User: The target is a bacterial polymorphic toxin type 47 domain-containing protein: MWVHNCKTALRYTLKPQDLDWRGTGKTWRDAVDLAFKKTGVNKEEFSASKWAKDENGKSFPVEWRSKNGAEVSIDYPHYGVDRNGNWASGPDAPHVGWQTPGKNNTVGHIILDEVPFGRPRNK
The starting minibinder is: QRLEFSREEREEILRELKRLLEEVKRRAGDDEEDEDYIDRLEFLYEEMLESRNSSDFIFHLNDFRITLEQFERRRGRRRRFRGFGGGRGFFRRR

Folding the sequences together gives this model.
């Protein structure tokens, strides 16, 4: 009988467009590939806009943006509550984020067991 | 994106990028910013070597060009203000 890893409950509430890939064996690379597709913008229209260093000090891209405002990112867990104590931030787990271009864009997340690097929390 | 590259075209581009990367390494100082540019260019080059299609190749090529331009702009400013490599005349000898 397969026993799935016990997932820690998120304080963040998943939206319909979010995916929870914890325990699936899918990787952050798989998530980035899907995130680009979710933006609806061809991958080659993006360029790296932020870089982070891994544990060995080597640089890796952690945020990509297109000229029309789409974004893909690799993030460490977020934290943030409003003055009423309600969660007011992105996922409190490692994740890849994506957003479509435009003013009324869609924002989504792919929750992961881990990311090897991520955007600084206070970007 | 309209650009598609044959295998041979990708190999020729990669050879040129490798030459440029080696030139960056020779011109770079030993400060942290220059090391960051080299690390980024090396990452992008390796991703291009491993790309399976033109879209991924172009994706990393675009970032390589941008990163190289940033390095060149920074090196040009530093060279001018610091006097490094300031001579002229026979730079273009064959």
């Amino acid at each position: 009988m397969w026993v799935h890893n016990c997932k820690t409950a998120l304080r963040y509430t998943l939206k319909p467009q979010d995916l929870d890939w914890r325990g699936t064996g899918k990787t952050w690379r798989d998530a980035v590939d899907l995130a680009f597709k979710k933006t609806g913008v061809n991958k080659e229209e993006f360029s790296a806009s932020k870089w982070a260093k891994d544990e060995n000090g080597k640089s890796f891209p952690v945020e990509w943006r297109s000229k029309n405002g789409a974004e893909v990112s690799i993030d460490y867990p977020h934290y943030g509550v409003d003055r009423n104590g309600n969660w007011a931030s992105g996922p409190d787990a490692p994740h890849v984020g994506w957003q479509t271009p435009g003013k009324n864009n869609t924002v989504g997340h792919i929750i992961l067991d881990e990311v090897p690097f991520g955007r600084p929390r206070n970007k | 994106q309209r650009l598609e590259f044959s295998r041979e075209e990708r190999e020729e581009i990669l050879r040129e990028l490798k030459r440029l990367l080696e030139e960056v390494k020779r011109r770079a100082g030993d400060d942290e910013e220059d090391e960051d540019y080299i690390d980024r260019l090396e990452f992008l080059y390796e991703e291009m070597l491993e790309s399976r299609n033109s879209s991924d190749f172009i994706f990393h090529l675009n970032d390589f060009r941008i990163t190289l331009e940033q390095f060149e702009r920074r090196r040009g400013r530093r060279r001018r203000f610091r006097g490094f490599g300031g001579g002229r005349g026979f730079f273009r000898r064959r």
Every structure and binding outcome here is computed, not measured.

Binder Arg40 and Phe43 rest on target Trp51, and Phe43 also on Pro61. Is the R40L/F43E mutant predicted to bind worse than the starting design?

Expert: Yes, far worse. No reliable complex emerges. Putting a carboxylate against these nonpolar rings is probably costly, though either edit could be responsible.

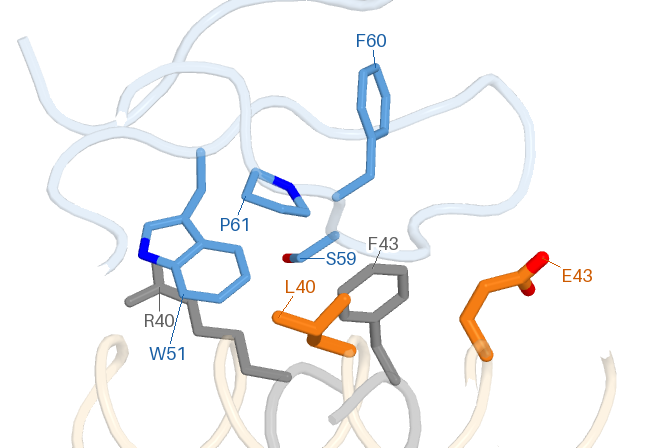
R40L/F43E near target Trp51 and Pro61, with old side chains gray, new ones orange and target residues blue. Only one of the repeated predictions is pictured each time, with dashes for its possible hydrogen bonds; the text counts only contacts that most of the models share.

User: Does F43M/D56P leave predicted binding unchanged? Binder Phe43 lies on target Trp51 and Pro61, while Asp56 forms a salt bridge with target Lys43.

Expert: No, it drops sharply. Met43 keeps both partners, but Pro56 has no stable contact, and other links to target Lys58 and Glu44 disappear. Proline removes the charge and may distort the binder's third helix.

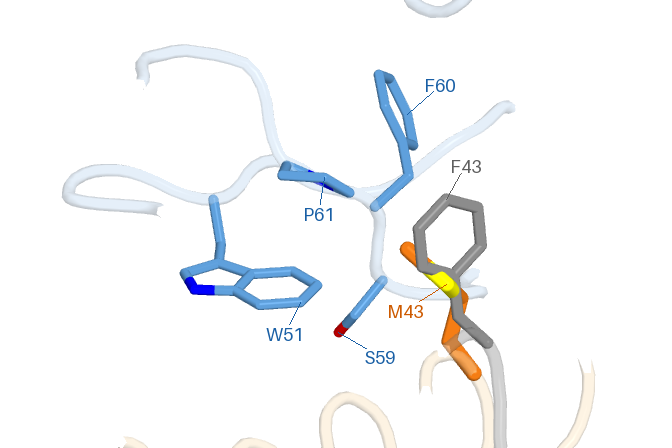
F43M beside target Trp51 and Pro61.

User: Binder Asp36 pairs with target Lys53, and Ile66 grazes target Ser47. With D36N/I66L, what happens to binding?

Expert: Predicted binding stays put. Asn36 hydrogen-bonds to Lys53 and Leu66 still grazes Ser47, so a neutral partner seems sufficient for that lysine.

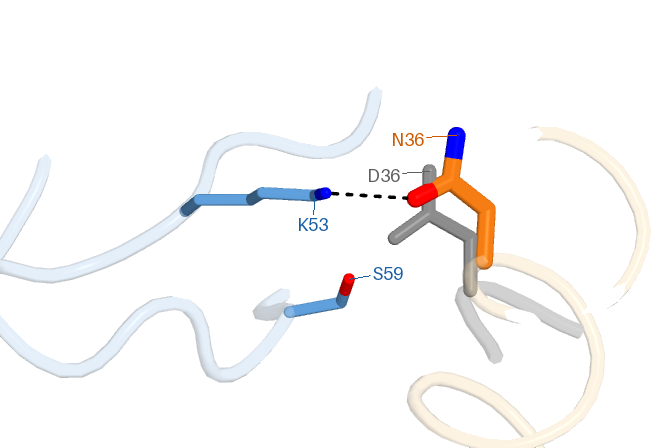
D36N beside target Lys53 and Ser59.

User: What does R40K/F59Y do? Binder Arg40 leans on target Trp51, and Phe59 nestles among target Phe36, Lys43, Phe46 and Trp64.

Expert: It greatly weakens predicted binding, leaving no trustworthy pose. Lysine lacks arginine's flat end for lying against a ring, and tyrosine brings a hydroxyl into a largely nonpolar pocket. Either might matter.

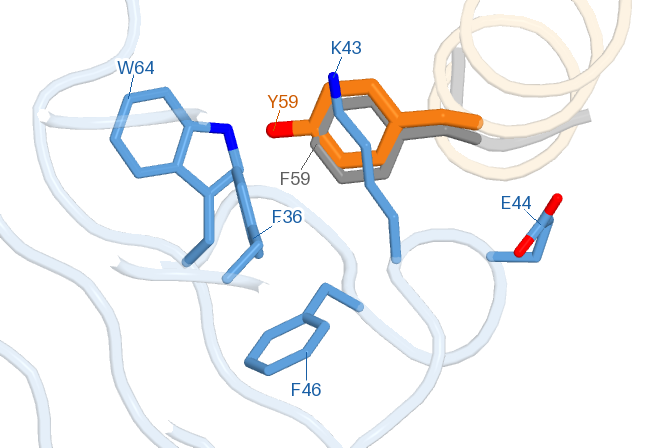
F59Y among target Phe36, Lys43, Phe46 and Trp64.

User: Binder Leu44 touches target Trp51. Binder Asp63 sits against target Ser47 and Ala48, hydrogen-bonding to the latter's backbone. Does L44A/D63E improve binding?

Expert: No, the prediction is much worse, with no dependable placement. Alanine may cover too little of Trp51, and glutamate may be too long for the backbone hydrogen bond.

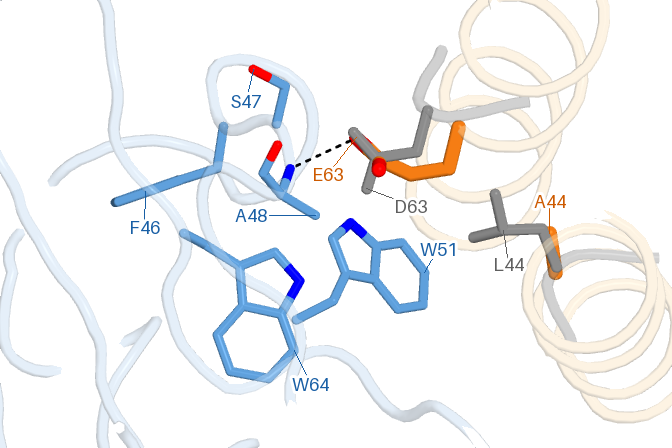
L44A/D63E near target Ser47, Ala48 and Trp51.

User: Is R40H/F59L worse than the starting design? It replaces the binder's arginine on target Trp51 and its phenylalanine in the target's aromatic pocket.

Expert: Yes, predicted binding is far worse, and the pose is uncertain. Both nonpolar patches are altered together, so I can't separate the effects.

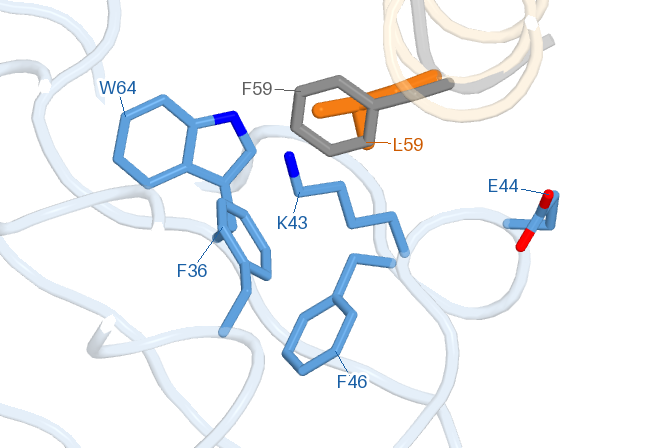
F59L among target Phe36, Phe46 and Trp64.

User: Binder Ser55 hydrogen-bonds to target Glu44, and Asp63 to the backbone of target Ala48. Does S55Q/D63S leave binding unchanged?

Expert: No, predicted binding goes up, and this becomes the working design. Gln55 and Ser63 keep those hydrogen bonds, and binder Glu32 gains a salt bridge to target Lys53. A small neutral hydroxyl may fit beside the backbone more easily than a carboxylate, but either edit could supply the gain.

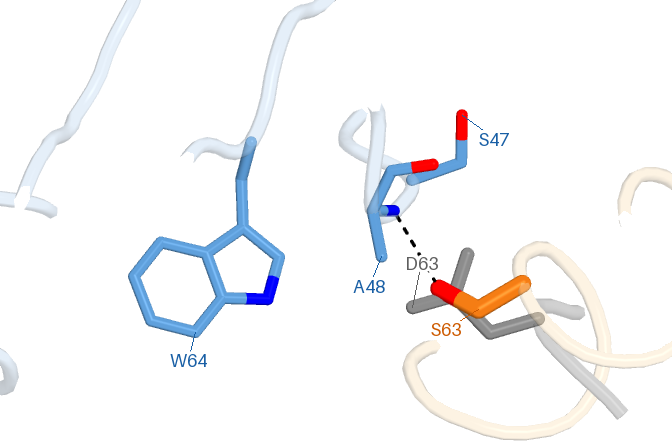
D63S beside target Ser47, Ala48 and Trp64.

User: Suppose the working design takes L44R/F59D. Binder Leu44 covers target Trp51 and Phe59 fills the aromatic pocket. What happens?

Expert: Predicted binding decreases steeply, and no credible pose remains. Both edits put charge on nonpolar surfaces, and burying aspartate among aromatic rings is probably especially costly.

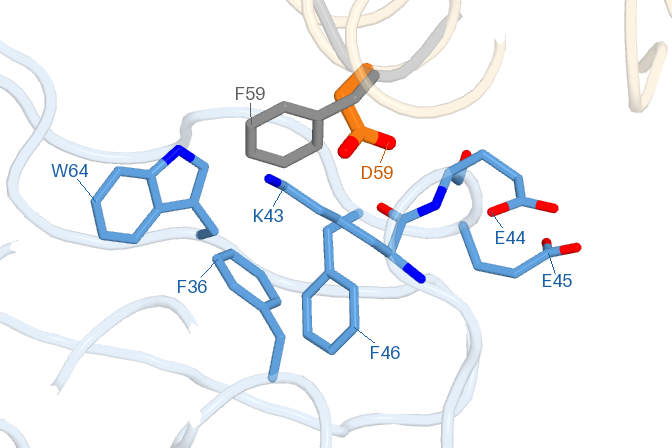
F59D, overlaid on the earlier design's pose, among target Phe36, Phe46 and Trp64.

User: What does D56N/S63D do? Binder Asp56 pairs with target Lys43, and Ser63 bonds to the target's Ala48 backbone.

Expert: It weakens predicted binding. Asn56 makes a hydrogen bond in place of the salt bridge, and Asp63 resumes its original contacts with Ser47 and Ala48. The lost charge pair, the returning aspartate or both could explain it.

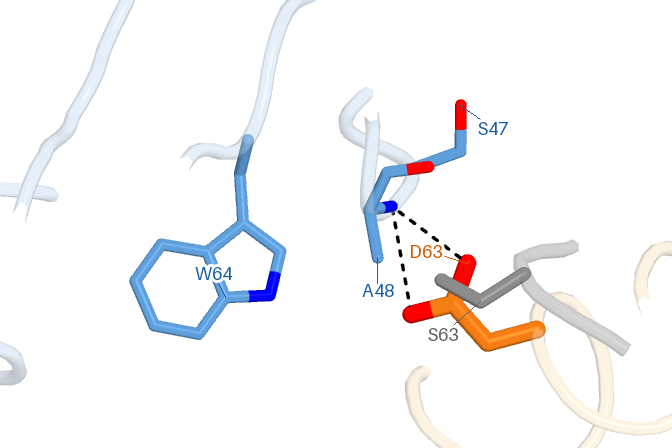
S63D beside target Ser47 and Ala48.

User: Binder Asp36 pairs with target Lys53, and Asn62 hydrogen-bonds to the backbone of target Glu44. Does D36K/N62L improve binding?

Expert: No, it makes predicted binding worse. Lys36 leaves Lys53, perhaps repelled, and only brushes target Ser59. Leu62 lies against target Glu45 and Ser47, but its side chain cannot hydrogen-bond.

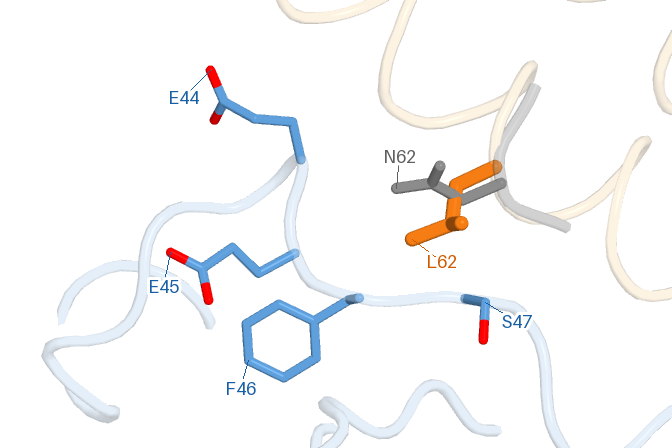
N62L beside target Glu44, Glu45 and Ser47.

User: Is D39N/D56Y worse than the working design? Binder Asp39 and Asp56 form salt bridges with target Lys58 and Lys43, respectively.

Expert: Yes, it is predicted to be worse. Asn39 hydrogen-bonds to the target's Gly57 backbone, and Tyr56 rests against Lys43. These contacts apparently don't repay the lost charge pairs.

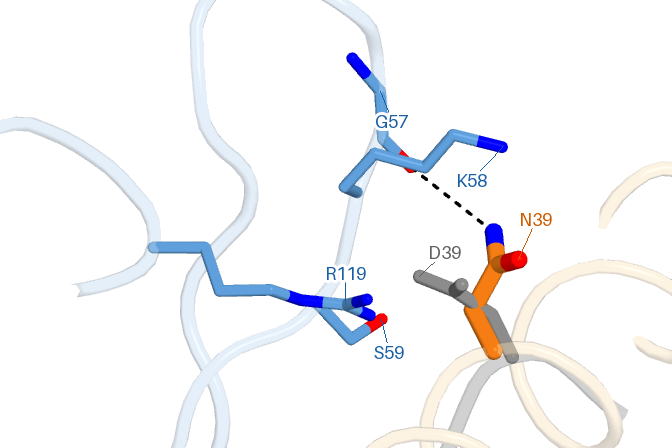
D39N near target Gly57, Lys58 and Ser59.

User: Does L44H/D56N leave binding unchanged? Binder Leu44 sits on target Trp51, and Asp56 pairs with target Lys43.

Expert: No, predicted binding falls a long way, with no convincing pose. D56N kept a pose in an earlier mutant, so suspicion falls on histidine, a more polar and differently shaped partner for Trp51.

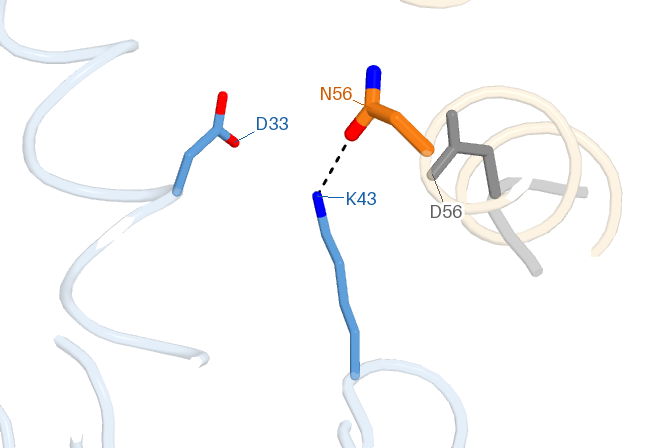
D56N near target Asp33 and Lys43.

User: Take D56R/F59Y, replacing the binder's acidic partner for target Lys43 and its pocket phenylalanine. What happens to binding?

Expert: It decreases greatly in the prediction. Arg56 pairs with target Asp30 and Asp33. Tyr59 hydrogen-bonds to Asp33 and touches target Val32, Phe36 and Lys43, but loses Phe46 and Trp64. Binder Gln55 also releases target Glu44. The new polar contacts seem to come at the expense of proper seating in the pocket.

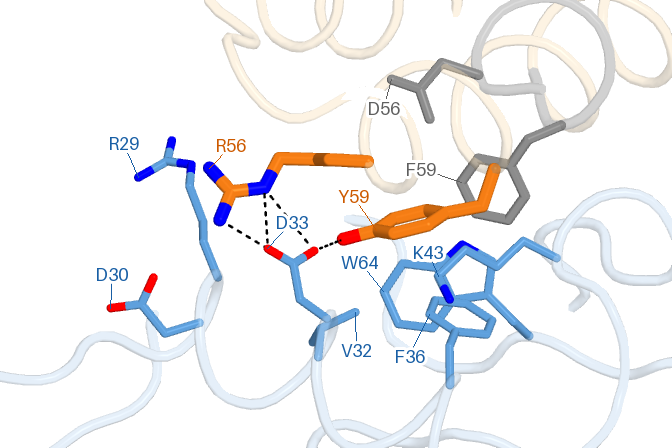
D56R/F59Y near target Asp30, Asp33, Phe36 and Lys43.

User: What does D36W/F59I do? Binder Asp36 pairs with target Lys53, and Phe59 contacts target Phe36, Lys43, Phe46 and Trp64.

Expert: Nothing notable; predicted binding holds steady. Trp36 lies along Lys53, and Ile59 retains all the aromatic neighbors. Binder Asp39 and Phe43 pick up target Arg119, while Phe43 loses target Phe60. The pocket seems to accept an aliphatic side chain. The working design stays as it is.

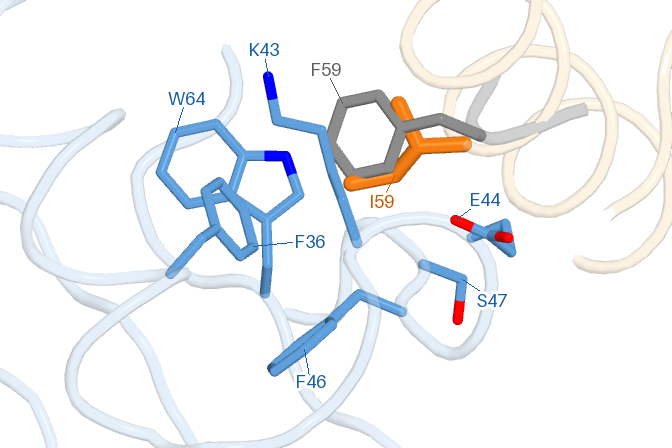
F59I among target Phe36, Phe46 and Trp64.

User: Binder Phe59 occupies that same pocket, whereas Gly87 has no lasting target contact. Does F59L/G87Y improve binding?

Expert: Yes, in the prediction, and both edits join the working design. Leu59 keeps all the pocket contacts, and Tyr87 just grazes target Glu44. Binder Asn62 adds contacts with the target's Phe46 backbone and Ser47, and Ser63 settles against Ala48, though Gln55 loses its hydrogen bond to Glu44.

Leucine may let the helix sit closer, but Tyr87 could also contribute. This suggests that R40H was the larger problem in R40H/F59L.

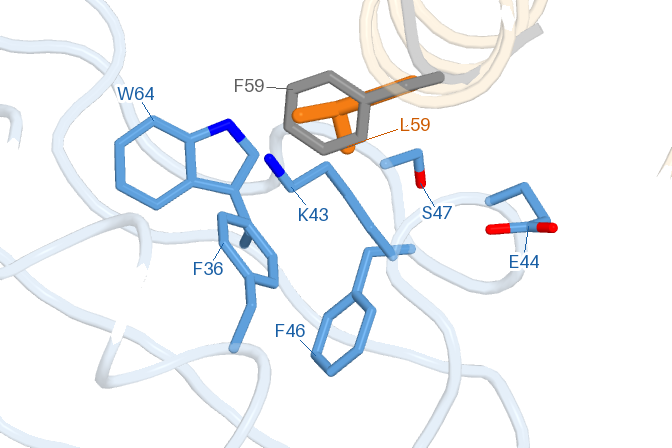
F59L among target Phe36, Lys43, Phe46 and Trp64.

User: Binder Arg40 and Leu44 both touch target Trp51. Is R40G/L44F worse than the working design?

Expert: Yes, predicted binding is far worse, without a reliable pose. Glycine removes a side chain and can loosen the helix, while phenylalanine may be too bulky for leucine's place.

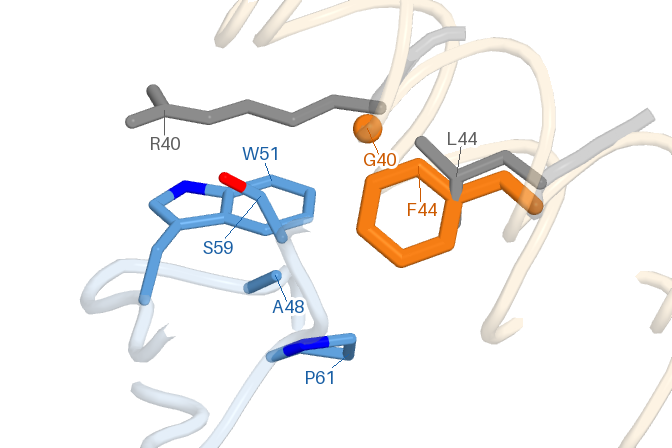
R40G/L44F around target Trp51.

User: Does L44I/L59D leave binding unchanged? Binder Leu44 rests on target Trp51, and Leu59 sits in the aromatic pocket.

Expert: No, predicted binding drops heavily, and the placement is again uncertain. Buried aspartate is the likelier cause, so this says little about isoleucine at binder position 44.

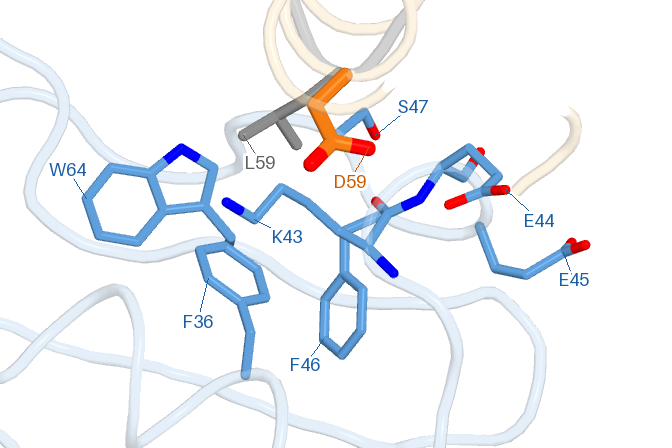
L59D, overlaid on the earlier design's pose, among target Phe36, Phe46 and Trp64.

User: Binder Asp39 now lies against target Lys58 and hydrogen-bonds to target Ser59, while Arg40 touches Trp51. What happens with D39E/R40G?

Expert: Predicted binding decreases. Glu39 pairs with target Lys53 and still bonds to Ser59, but leaves Lys58. Gly40 hardly reaches Trp51, and that lost cover may be the cost. Because a pose survives here, L44F probably contributed to the loss of one in R40G/L44F.

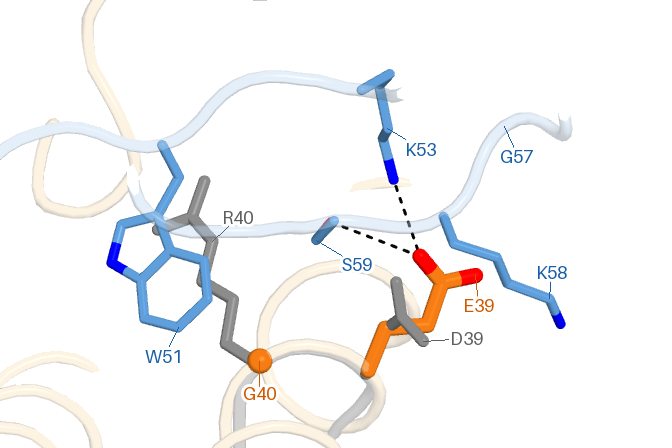
D39E/R40G near target Trp51, Lys53, Lys58 and Ser59.

User: What does R40F/R52K do? Binder Arg40 leans on target Trp51, and Arg52 sits in a loop without steady target contact.

Expert: It weakens predicted binding. Lys52 stays out of contact, while Phe40 spreads over target Ala48, Trp51, Ser59, Phe60 and Pro61. Binder Tyr37 and Thr67 now meet Trp51, but Phe43 and Leu44 lose it. The new ring apparently displaces a better arrangement.

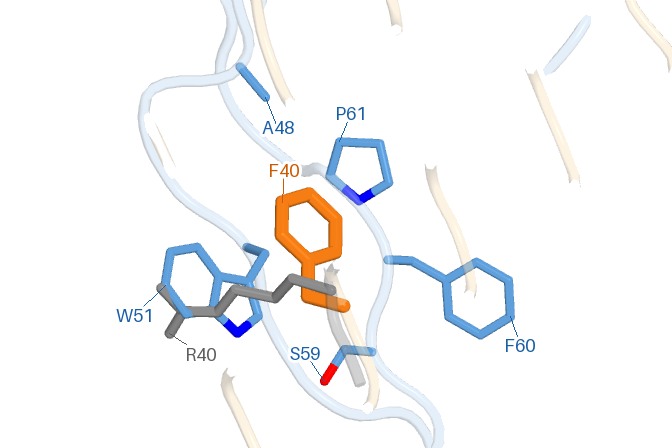
R40F among target Ala48, Trp51, Phe60 and Pro61.

User: Which design is best overall?

Expert: The one carrying S55Q/F59L/D63S/G87Y, which has a confidently modelled interface and is predicted to bind far better than the start: QRLEFSREEREEILRELKRLLEEVKRRAGDDEEDEDYIDRLEFLYEEMLESRNSQDFILHLNSFRITLEQFERRRGRRRRFRGFGGYRGFFRRR

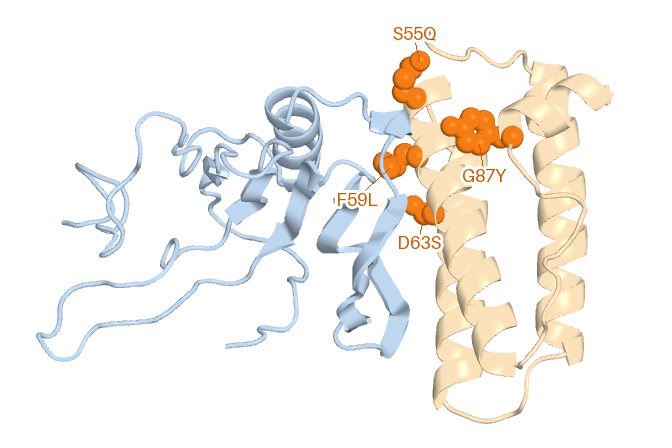
The final complex, with the target pale blue, the binder pale orange and side chains changed from the start as orange spheres.

User: What does this target want from a binder?

Expert: The predictions favor covering two nonpolar patches, although paired edits make conclusions about single positions tentative. Target Trp51 is held by binder Arg40, Phe43 and Leu44, with Phe43 also reaching target Phe60 and Pro61. Every mutant altering these binder residues fares worse. The pocket of target Phe36, Phe46 and Trp64 favors a hydrophobic side chain at binder position 59: leucine in the best design, with phenylalanine and isoleucine also accommodated.

Around these patches, the predictions favor binder Asn62 and a small polar residue such as Ser63 for hydrogen bonds to the target's backbone, Asp56 for target Lys43, and Asp39 beside target Lys58 and Ser59. Binder position 36 is more forgiving, accepting aspartate, asparagine or tryptophan next to target Lys53.

They disfavor aspartate or tyrosine in the pocket, glutamate at binder position 43, proline or arginine at 56, and lysine at 36. New contacts alone don't ensure a predicted gain, particularly when they displace the packing on either patch.